The target surface covered by this nanobody spans a helix, the neighbouring strands and some loop segments, including the tail of the chain. It belongs to a WGR domain-containing protein from Streptosporangiaceae.

Target: MVRAIGWELHYRDASANSNKVYRVIVTHRLLITNYAKYGALGQFQFQALPSLAQVRDRAVRITTEKERKGYRASRPVTEFEIALDDYSEVCDGDQGVQRHVRQRILDNLLAAAPELTHD

Starting nanobody: EVQLVESGGGLVQAGGSLRLSCAASGSSVSSNFMGWYRQAPGKQRVVVASITPGGAPSYSNSVKGRFTISRDNAKNTVYLQMNSLKPEDTAVYYCWLLDENLVRYWGQGTQVTVSS

The two are predicted to dock like this:
């Protein structure tokens, strides 16, 4: 298993019929972003960077930019795991990354990360 | 090594206020995710509030509008201002930090007790 850190941002504007999420996942040298309509698998981007520091800095910058645009946290920063085989397939680049690998990565984040809800 | 020291807990009447502090050493509060969890008697530790490196706060629904997370970069300290306290807020409050290598650290906790 490979350790990952992920969080989720949510944008909702009923007047514009907009209900979408942006997810950021940080690993050793891989930045994973996912942009989706609420409830959908959406689109993934996988970016390898020279260092964890650069992955983290890019992830923080993207998060700040989304927050300025009206996204708000809908799941807090959360530790989770990615299966080694899935991580290896993602590290070989976007070409060849199967839909079910993307779905497993997303499912692992969402299972680990609590929603921000009322009590 | 990273160390987090909470302070400011205590006994307070319902409707009152408290301010918790979390002084960090060995890592900067300005460059890291930080936040607060709490654990009520017989319950699991749950999220209360967090703050991103960019300074954006988030809150659980149970405390939104009543609690405010903030930080003072010069003092390397994170705060939780707790207003309109309820007996349901009674818990041990834990500060946490996620460092530059994405390692999570916890404080030892501070007790908050809200009497009716």
């Amino acid at each position: 298993m490979v350790r990952a850190i992920g969080w989720e941002l949510h944008y909702r504007d009923a007047s514009a019929n907009s209900n979408k999420v942006y997810r950021v996942i940080v690993t050793h040298r891989l930045l994973i972003t996912n942009y989706a309509k609420y409830g959908a698998l959406g689109q993934f981007q996988f970016q390898a960077l020279p260092s964890l520091a650069q992955v983290r800095d890019r992830a923080v910058r993207i998060t700040t930019e989304k927050e300025r645009k009206g996204y708000r946290a809908s799941r807090p920063v959360t530790e989770f795991e990615i299966a080694l085989d899935d991580y290896s397939e993602v590290c070989d680049g976007d070409q060849g990354v199967q839909r079910h690998v993307r779905q497993r990565i997303l499912d692992n984040l969402l299972a680990a990360a609590p929603e921000l809800t009322h009590d | 090594e990273v160390q987090l020291v909470e302070s400011g807990g205590g006994l307070v009447q319902a409707g009152g206020s408290l301010r918790l502090s979390c002084a960090a050493s060995g890592s900067s509060v300005s460059s890291n995710f930080m936040g607060w969890y709490r654990q009520a008697p017989g319950k699991q530790r749950v999220v209360v509030a967090s703050i991103t490196p960019g300074g954006a706060p988030s809150y659980s629904n149970s405390v939104k509008g009543r609690f405010t997370i903030s930080r003072d970069n010069a003092k390397n300290t994170v705060y939780l201002q707790m207003n309109s306290l309820k007996p349901e807020d009674t818990a041990v409050y834990y500060c946490w930090l996620l460092d530059e290598n994405l390692v999570r650290y916890w404080g030892q906790g501070t007790q908050v007790t809200v009497s009716s």

Nothing here is measured: structures and binding outcomes alike are computed predictions. Residues are numbered sequentially along each chain, without an antibody numbering scheme. Each design makes swaps in the binder and is compared with the parent sequence, meaning the best one so far.

Is predicted binding lower or higher after L98V/L102V?

Prediction: Much lower, with no reliable pose. In the parent's CDR3, Leu102 rests on target Ile5 and Val26 and hydrogen-bonds through its backbone to target Arg3, while Leu98 only grazes the target. Valine is shorter and branches near the backbone, so it may fail to reach this hydrophobic patch. The parent stays.

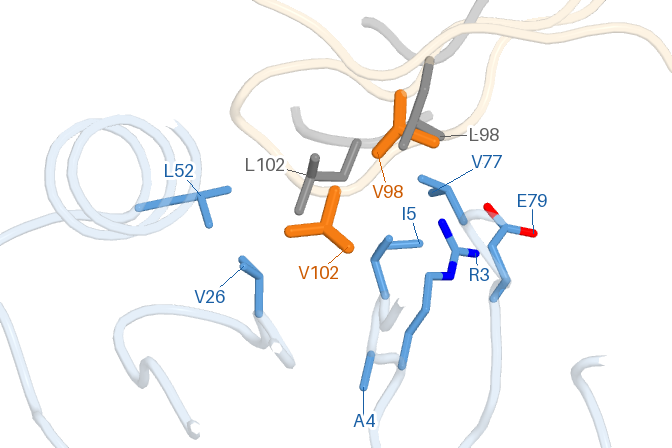
L98V/L102V near target Ile5, Val26 and Val77, with old side chains gray, new ones orange and target residues blue, as in all close-ups. Here and below, any dashes link polar atoms that lie close in one sampled model; only those that persist from model to model count as bonds in the text.

Does G54H/N101W retain, exceed or fall short of the parent's predicted binding?

Prediction: It falls far short and cannot be placed with confidence. Binder Gly54, in CDR2, just brushes target Thr64, and binder Asn101, in CDR3, just brushes target Leu52. Such faint contacts explain little, although the new rings may be hard to accommodate. Both swaps are dropped.

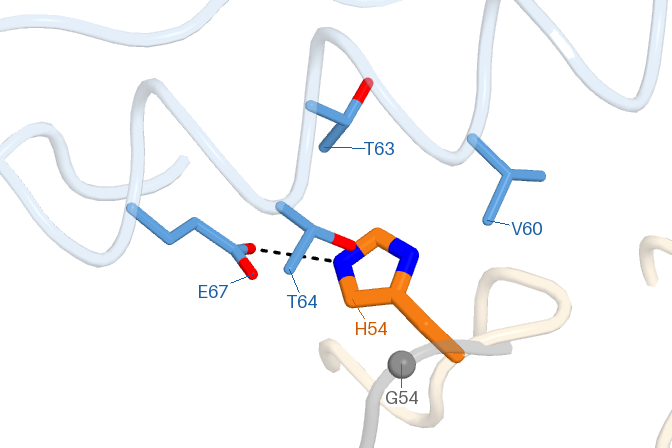
G54H beside target Thr64 and Glu67.

Does F33Q/R104H leave predicted binding unchanged?

Prediction: No, it drops sharply, and the pose becomes uncertain. The parent's Phe33, in CDR1, lies against target Trp7 and Val77, and its Arg104, in CDR3, forms a salt bridge with target Glu79. Glutamine gives up the aromatic surface and histidine most of the charge, so either could be responsible. Neither is kept.

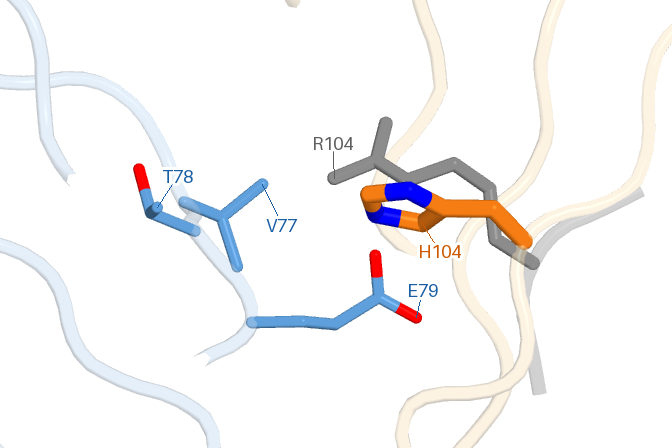
R104H near target Val77 and Glu79.

After N32D/E100N, is predicted binding lower or higher?

Prediction: Far lower, with no dependable model of the complex. Binder Asn32, in CDR1, hydrogen-bonds to target Arg56, which binder Glu100, in CDR3, only skims. Aspartate might seem a natural partner for arginine, and the parent's contacts do not explain the loss. The parent stands.

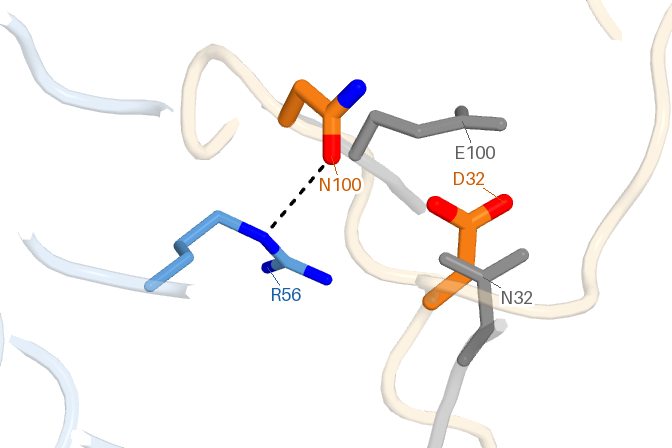
N32D/E100N around target Arg56.

Determine whether F33D/A56F retains, exceeds or falls short of the parent's predicted binding.

Prediction: It falls well short and finds no convincing pose. Binder Ala56, in CDR2, sits against target Glu67 and becomes much bulkier. At binder position 33, a charge replaces the ring facing target Trp7 and Val77. Both polar replacements of that ring accompany large losses, suggesting a need for hydrophobic surface, though neither comes alone. The pair is discarded.

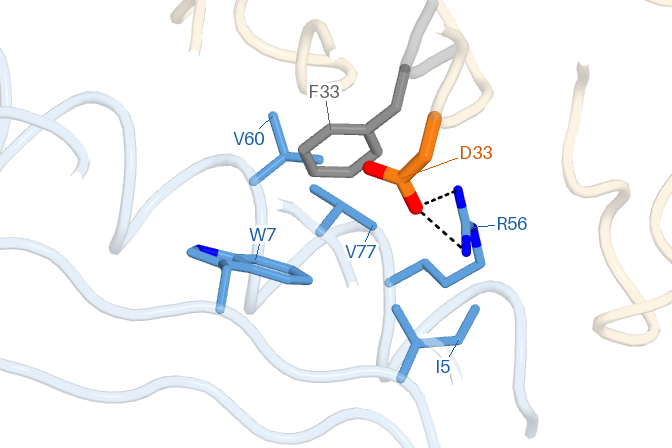
F33D among target Trp7, Val60 and Val77.

Is predicted binding unchanged by E100Q/R104T?

Prediction: No, it goes up. Binder Gln100 settles against target Arg56, which the glutamate hardly reached. Binder Thr104 gives up the salt bridge and makes only slight contact with target Glu79 and Arg3. The bridge therefore looks dispensable, and the neutral amide may fit better beside the target's arginine, but the credit cannot be divided. This design becomes the parent sequence.

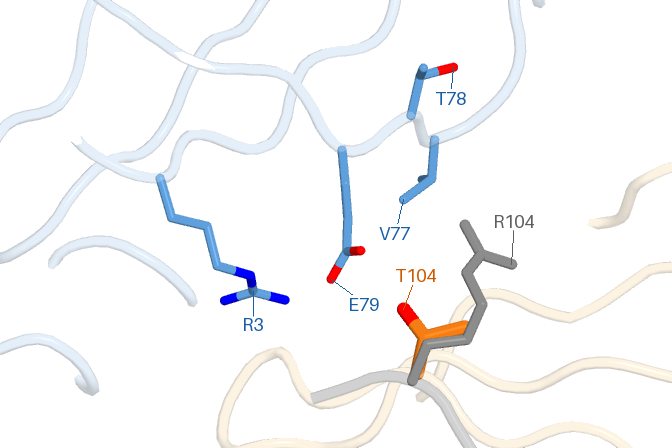
R104T near target Arg3 and Glu79.

Is binding predicted to be lower or higher with S31T/A56S?

Prediction: Neither; it is essentially the same. Binder position 31, in CDR1, keeps its hydrogen bond to target Arg56, understandably, since the bond uses the backbone. Binder Ser56 adds a hydrogen bond to target Glu67, but this may merely replace one with water. The parent is retained.

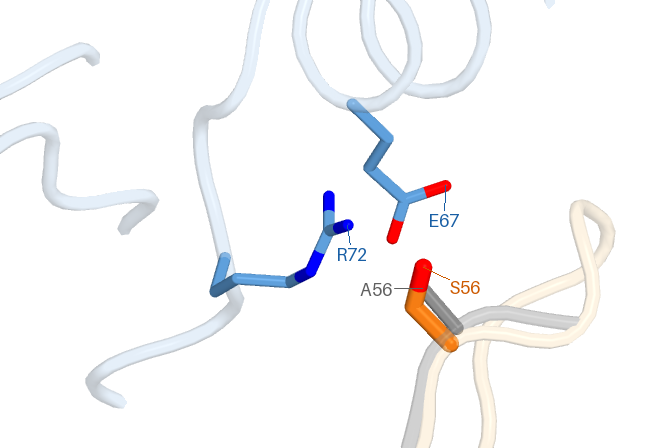
A56S beside target Glu67 and Arg72.

Does S50N/L102R match, exceed or fall short of the parent's predicted binding?

Prediction: It falls far short, leaving the binder's position unresolved. The parent's Ser50, in CDR2, lightly touches target Pro76 and Leu116. Its Leu102 nestles against target Val26, Leu52 and Arg56. An arginine there would bring positive charge to hydrophobic residues and another arginine, a plausible cause, although S50N may contribute. Both are set aside.

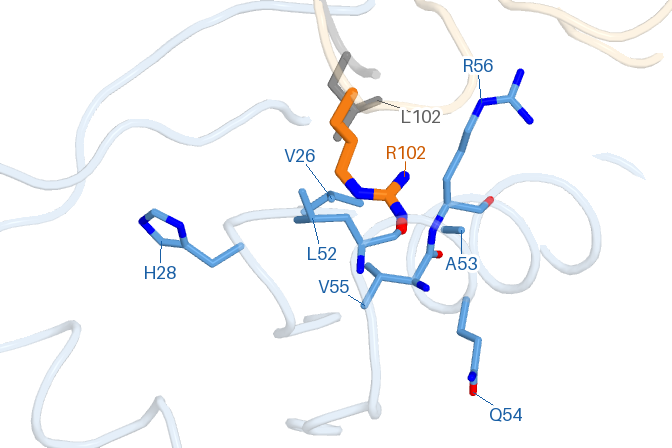
L102R near target Val26, Leu52 and Arg56.

Does A56Y/L98M leave predicted binding unchanged?

Prediction: No, it rises. Binder Tyr56 keeps alanine's contact with target Glu67 and extends to target Arg72. A tyrosine ring can lie along such long side chains while keeping its hydroxyl in water. Binder Met98 covers target Ile5 and Val77, as leucine does in the parent. The added contact points to tyrosine, without proving it responsible. Both swaps enter the parent sequence.

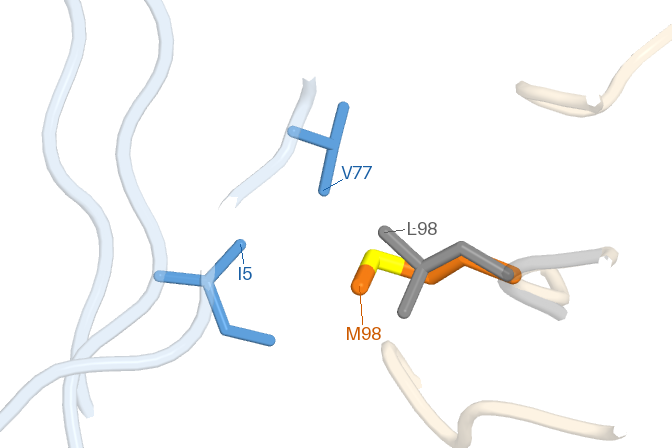
L98M against target Ile5 and Val77.

Is predicted binding lower or higher after Y56H/S58D?

Prediction: Much lower, and no pose is trustworthy. Binder Ser58, in CDR2, hydrogen-bonds to the backbone of target Ala73 and fits against that residue and target Leu116. Aspartate would put a charge in this close fit, while histidine offers target Glu67 and Arg72 a smaller ring than tyrosine. Either could hurt, and the parent remains.

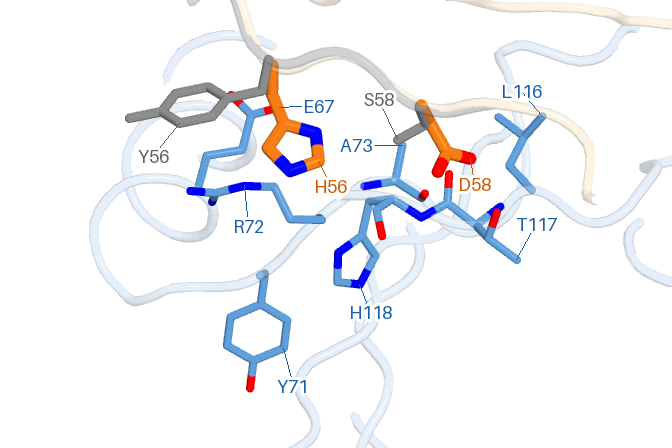
Y56H/S58D near target Glu67, Arg72, Ala73 and Leu116.

Determine whether S31G/G54F retains, exceeds or falls short of the parent's predicted binding.

Prediction: It falls short. Binder Gly31 preserves the backbone hydrogen bond to target Arg56, binder Phe54 leans on target Thr64, and binder Thr104 moves against target Glu79. These contacts do not account for the decline. Moving a glycine from one loop to another may alter the shapes they prefer. Neither swap carries forward.

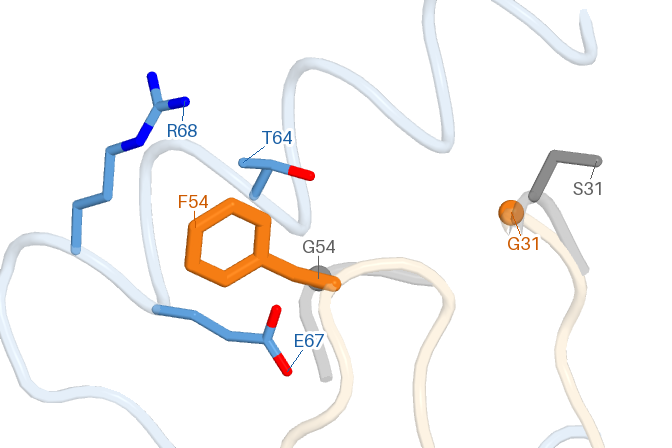
S31G/G54F, with target Thr64, Glu67 and Arg68.

Does predicted binding stay the same with S58M/Q100D?

Prediction: No, it drops steeply, and the binder shifts. Its Met58 reaches target Trp7, Ala73, Pro76 and Val77 but lacks serine's hydrogen bond. Binder Thr52 loses its hydrogen bond and packing with target Glu67, and binder Tyr56 leaves target Arg72. Binder Asp100 remains marginal, near target Leu52 and Arg56. The longer methionine may be displacing CDR2, trading established contacts for new ones. The parent is kept.

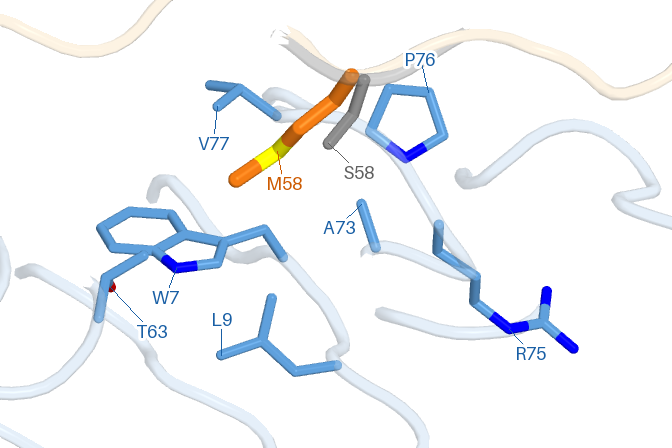
S58M among target Trp7, Ala73, Pro76 and Val77.

With T52A/Y56M, is predicted binding lower or higher?

Prediction: Far lower, with no credible placement. Both of these CDR2 positions contact target Glu67 in the parent. Alanine removes the hydroxyl of binder Thr52, a hydrogen-bond partner for that glutamate, and methionine replaces the ring that extends to target Arg72. Disturbing both at once probably loosens this side of the interface. The swaps are dropped.

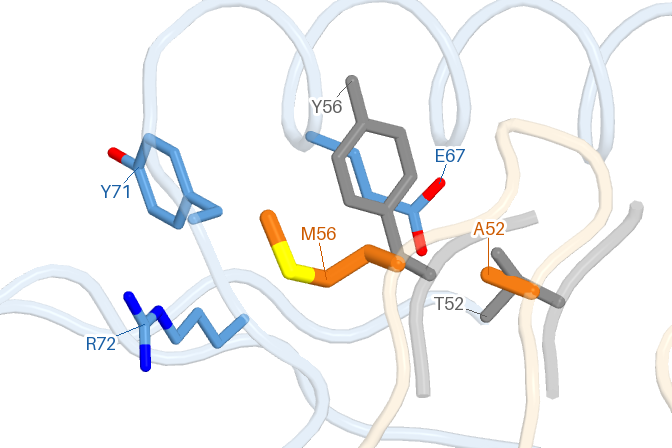
T52A/Y56M beside target Glu67 and Arg72.

Does F33W/L102M retain, exceed or fall short of the parent's predicted binding?

Prediction: It exceeds it. Binder Trp33 keeps target Trp7 and Val77 and adds Val60. Binder Met102 keeps the backbone bond to target Arg3 and the contacts with target Ile5, Val26, Leu52 and Arg56, and also reaches Trp7. Binder Asp99 gains a backbone hydrogen bond to target Arg56. The larger ring and flexible chain appear to fill the hydrophobic patch more completely, and together they join the parent sequence.

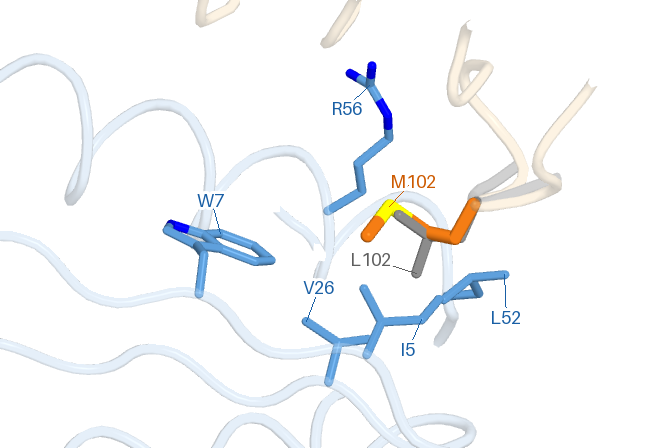
L102M among target Ile5, Trp7, Val26, Leu52 and Arg56.

Does G54D/M102Y leave predicted binding unchanged?

Prediction: No, it falls heavily, and the pose is in doubt. Tyrosine's rigid ring may not fit where binder Met102 threads among target Ile5, Trp7, Val26 and Leu52. Aspartate at binder position 54 also brings a negative charge near target Glu67, where glycine makes only faint contact. The effects cannot be separated, and the parent stays.

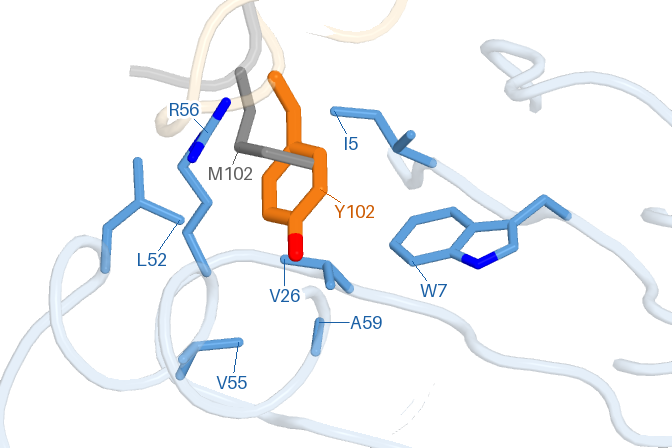
M102Y near target Ile5, Trp7, Val26 and Leu52.

Is predicted binding lower or higher after W33F/Y56S?

Prediction: Lower. Binder Ser56 still touches target Glu67 but no longer reaches Arg72. Binder Phe33 meets the same target residues as tryptophan, yet CDR3 loosens: its Asp99 and Gln100 lose their interactions with target Arg56, and its Met102 loses target Trp7. The larger ring may help seat that loop, although both swaps could matter. The parent keeps Trp33 and Tyr56.

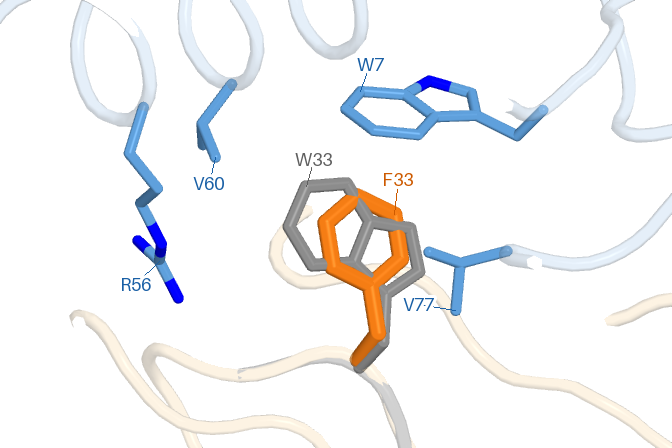
W33F near target Trp7, Val60 and Val77.

Determine whether S31T/Y56R retains, exceeds or falls short of the parent's predicted binding.

Prediction: It falls short. Binder Thr31 keeps the backbone hydrogen bond to target Arg56. The new arginine at binder position 56 contacts target Glu67 and Arg72, as tyrosine does, but brings its positive charge close to Arg72. Since S31T also appears in a design with essentially unchanged predicted binding, repulsion is the likelier cause. Neither swap is adopted.

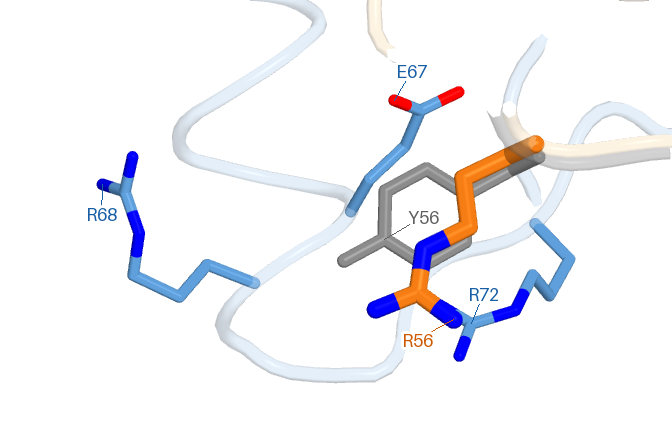
Y56R beside target Glu67, Arg68 and Arg72.

The best design overall carries F33W/A56Y/L98M/E100Q/L102M/R104T. It is predicted to bind far better than the starting nanobody, and its interface is modelled with confidence.

Final nanobody: EVQLVESGGGLVQAGGSLRLSCAASGSSVSSNWMGWYRQAPGKQRVVVASITPGGYPSYSNSVKGRFTISRDNAKNTVYLQMNSLKPEDTAVYYCWLMDQNMVTYWGQGTQVTVSS

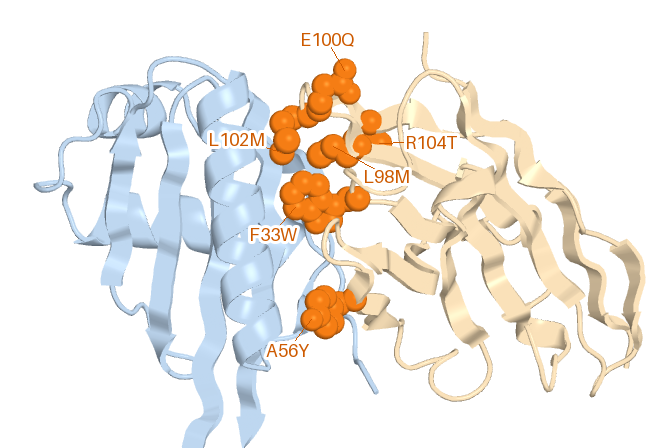
The final complex, with the target pale blue, the binder pale orange and the side chains that differ from the start as orange spheres.

Because all swaps come in pairs, preferences at single positions are inferences. The predictions favor hydrophobic coverage of target Ile5, Trp7, Val26, Leu52, Val60 and Val77, supplied by a large aromatic at binder position 33 and flexible methionines at 98 and 102. Around target Arg56, they favor keeping binder Asn32 and the backbone hydrogen bonds from binder positions 31 and 99, with glutamine at 100. At target Glu79 a salt bridge appears unnecessary, and binder Thr104 provides a hydrogen bond in the final model.

In CDR2, the predictions favor the small hydroxyl side chains of Thr52 and Ser58, which hydrogen-bond to target Glu67 and the Ala73 backbone respectively, along with tyrosine at binder position 56 to span target Glu67 and Arg72. Binder Val47, Tyr59 and Lys64 meet the target's tail, but their importance is untested.

On the same predicted evidence, avoid polar side chains at binder position 33, short, charged or aromatic ones at 102, long or charged ones at 58, positive charge at 56, and replacing Gly54.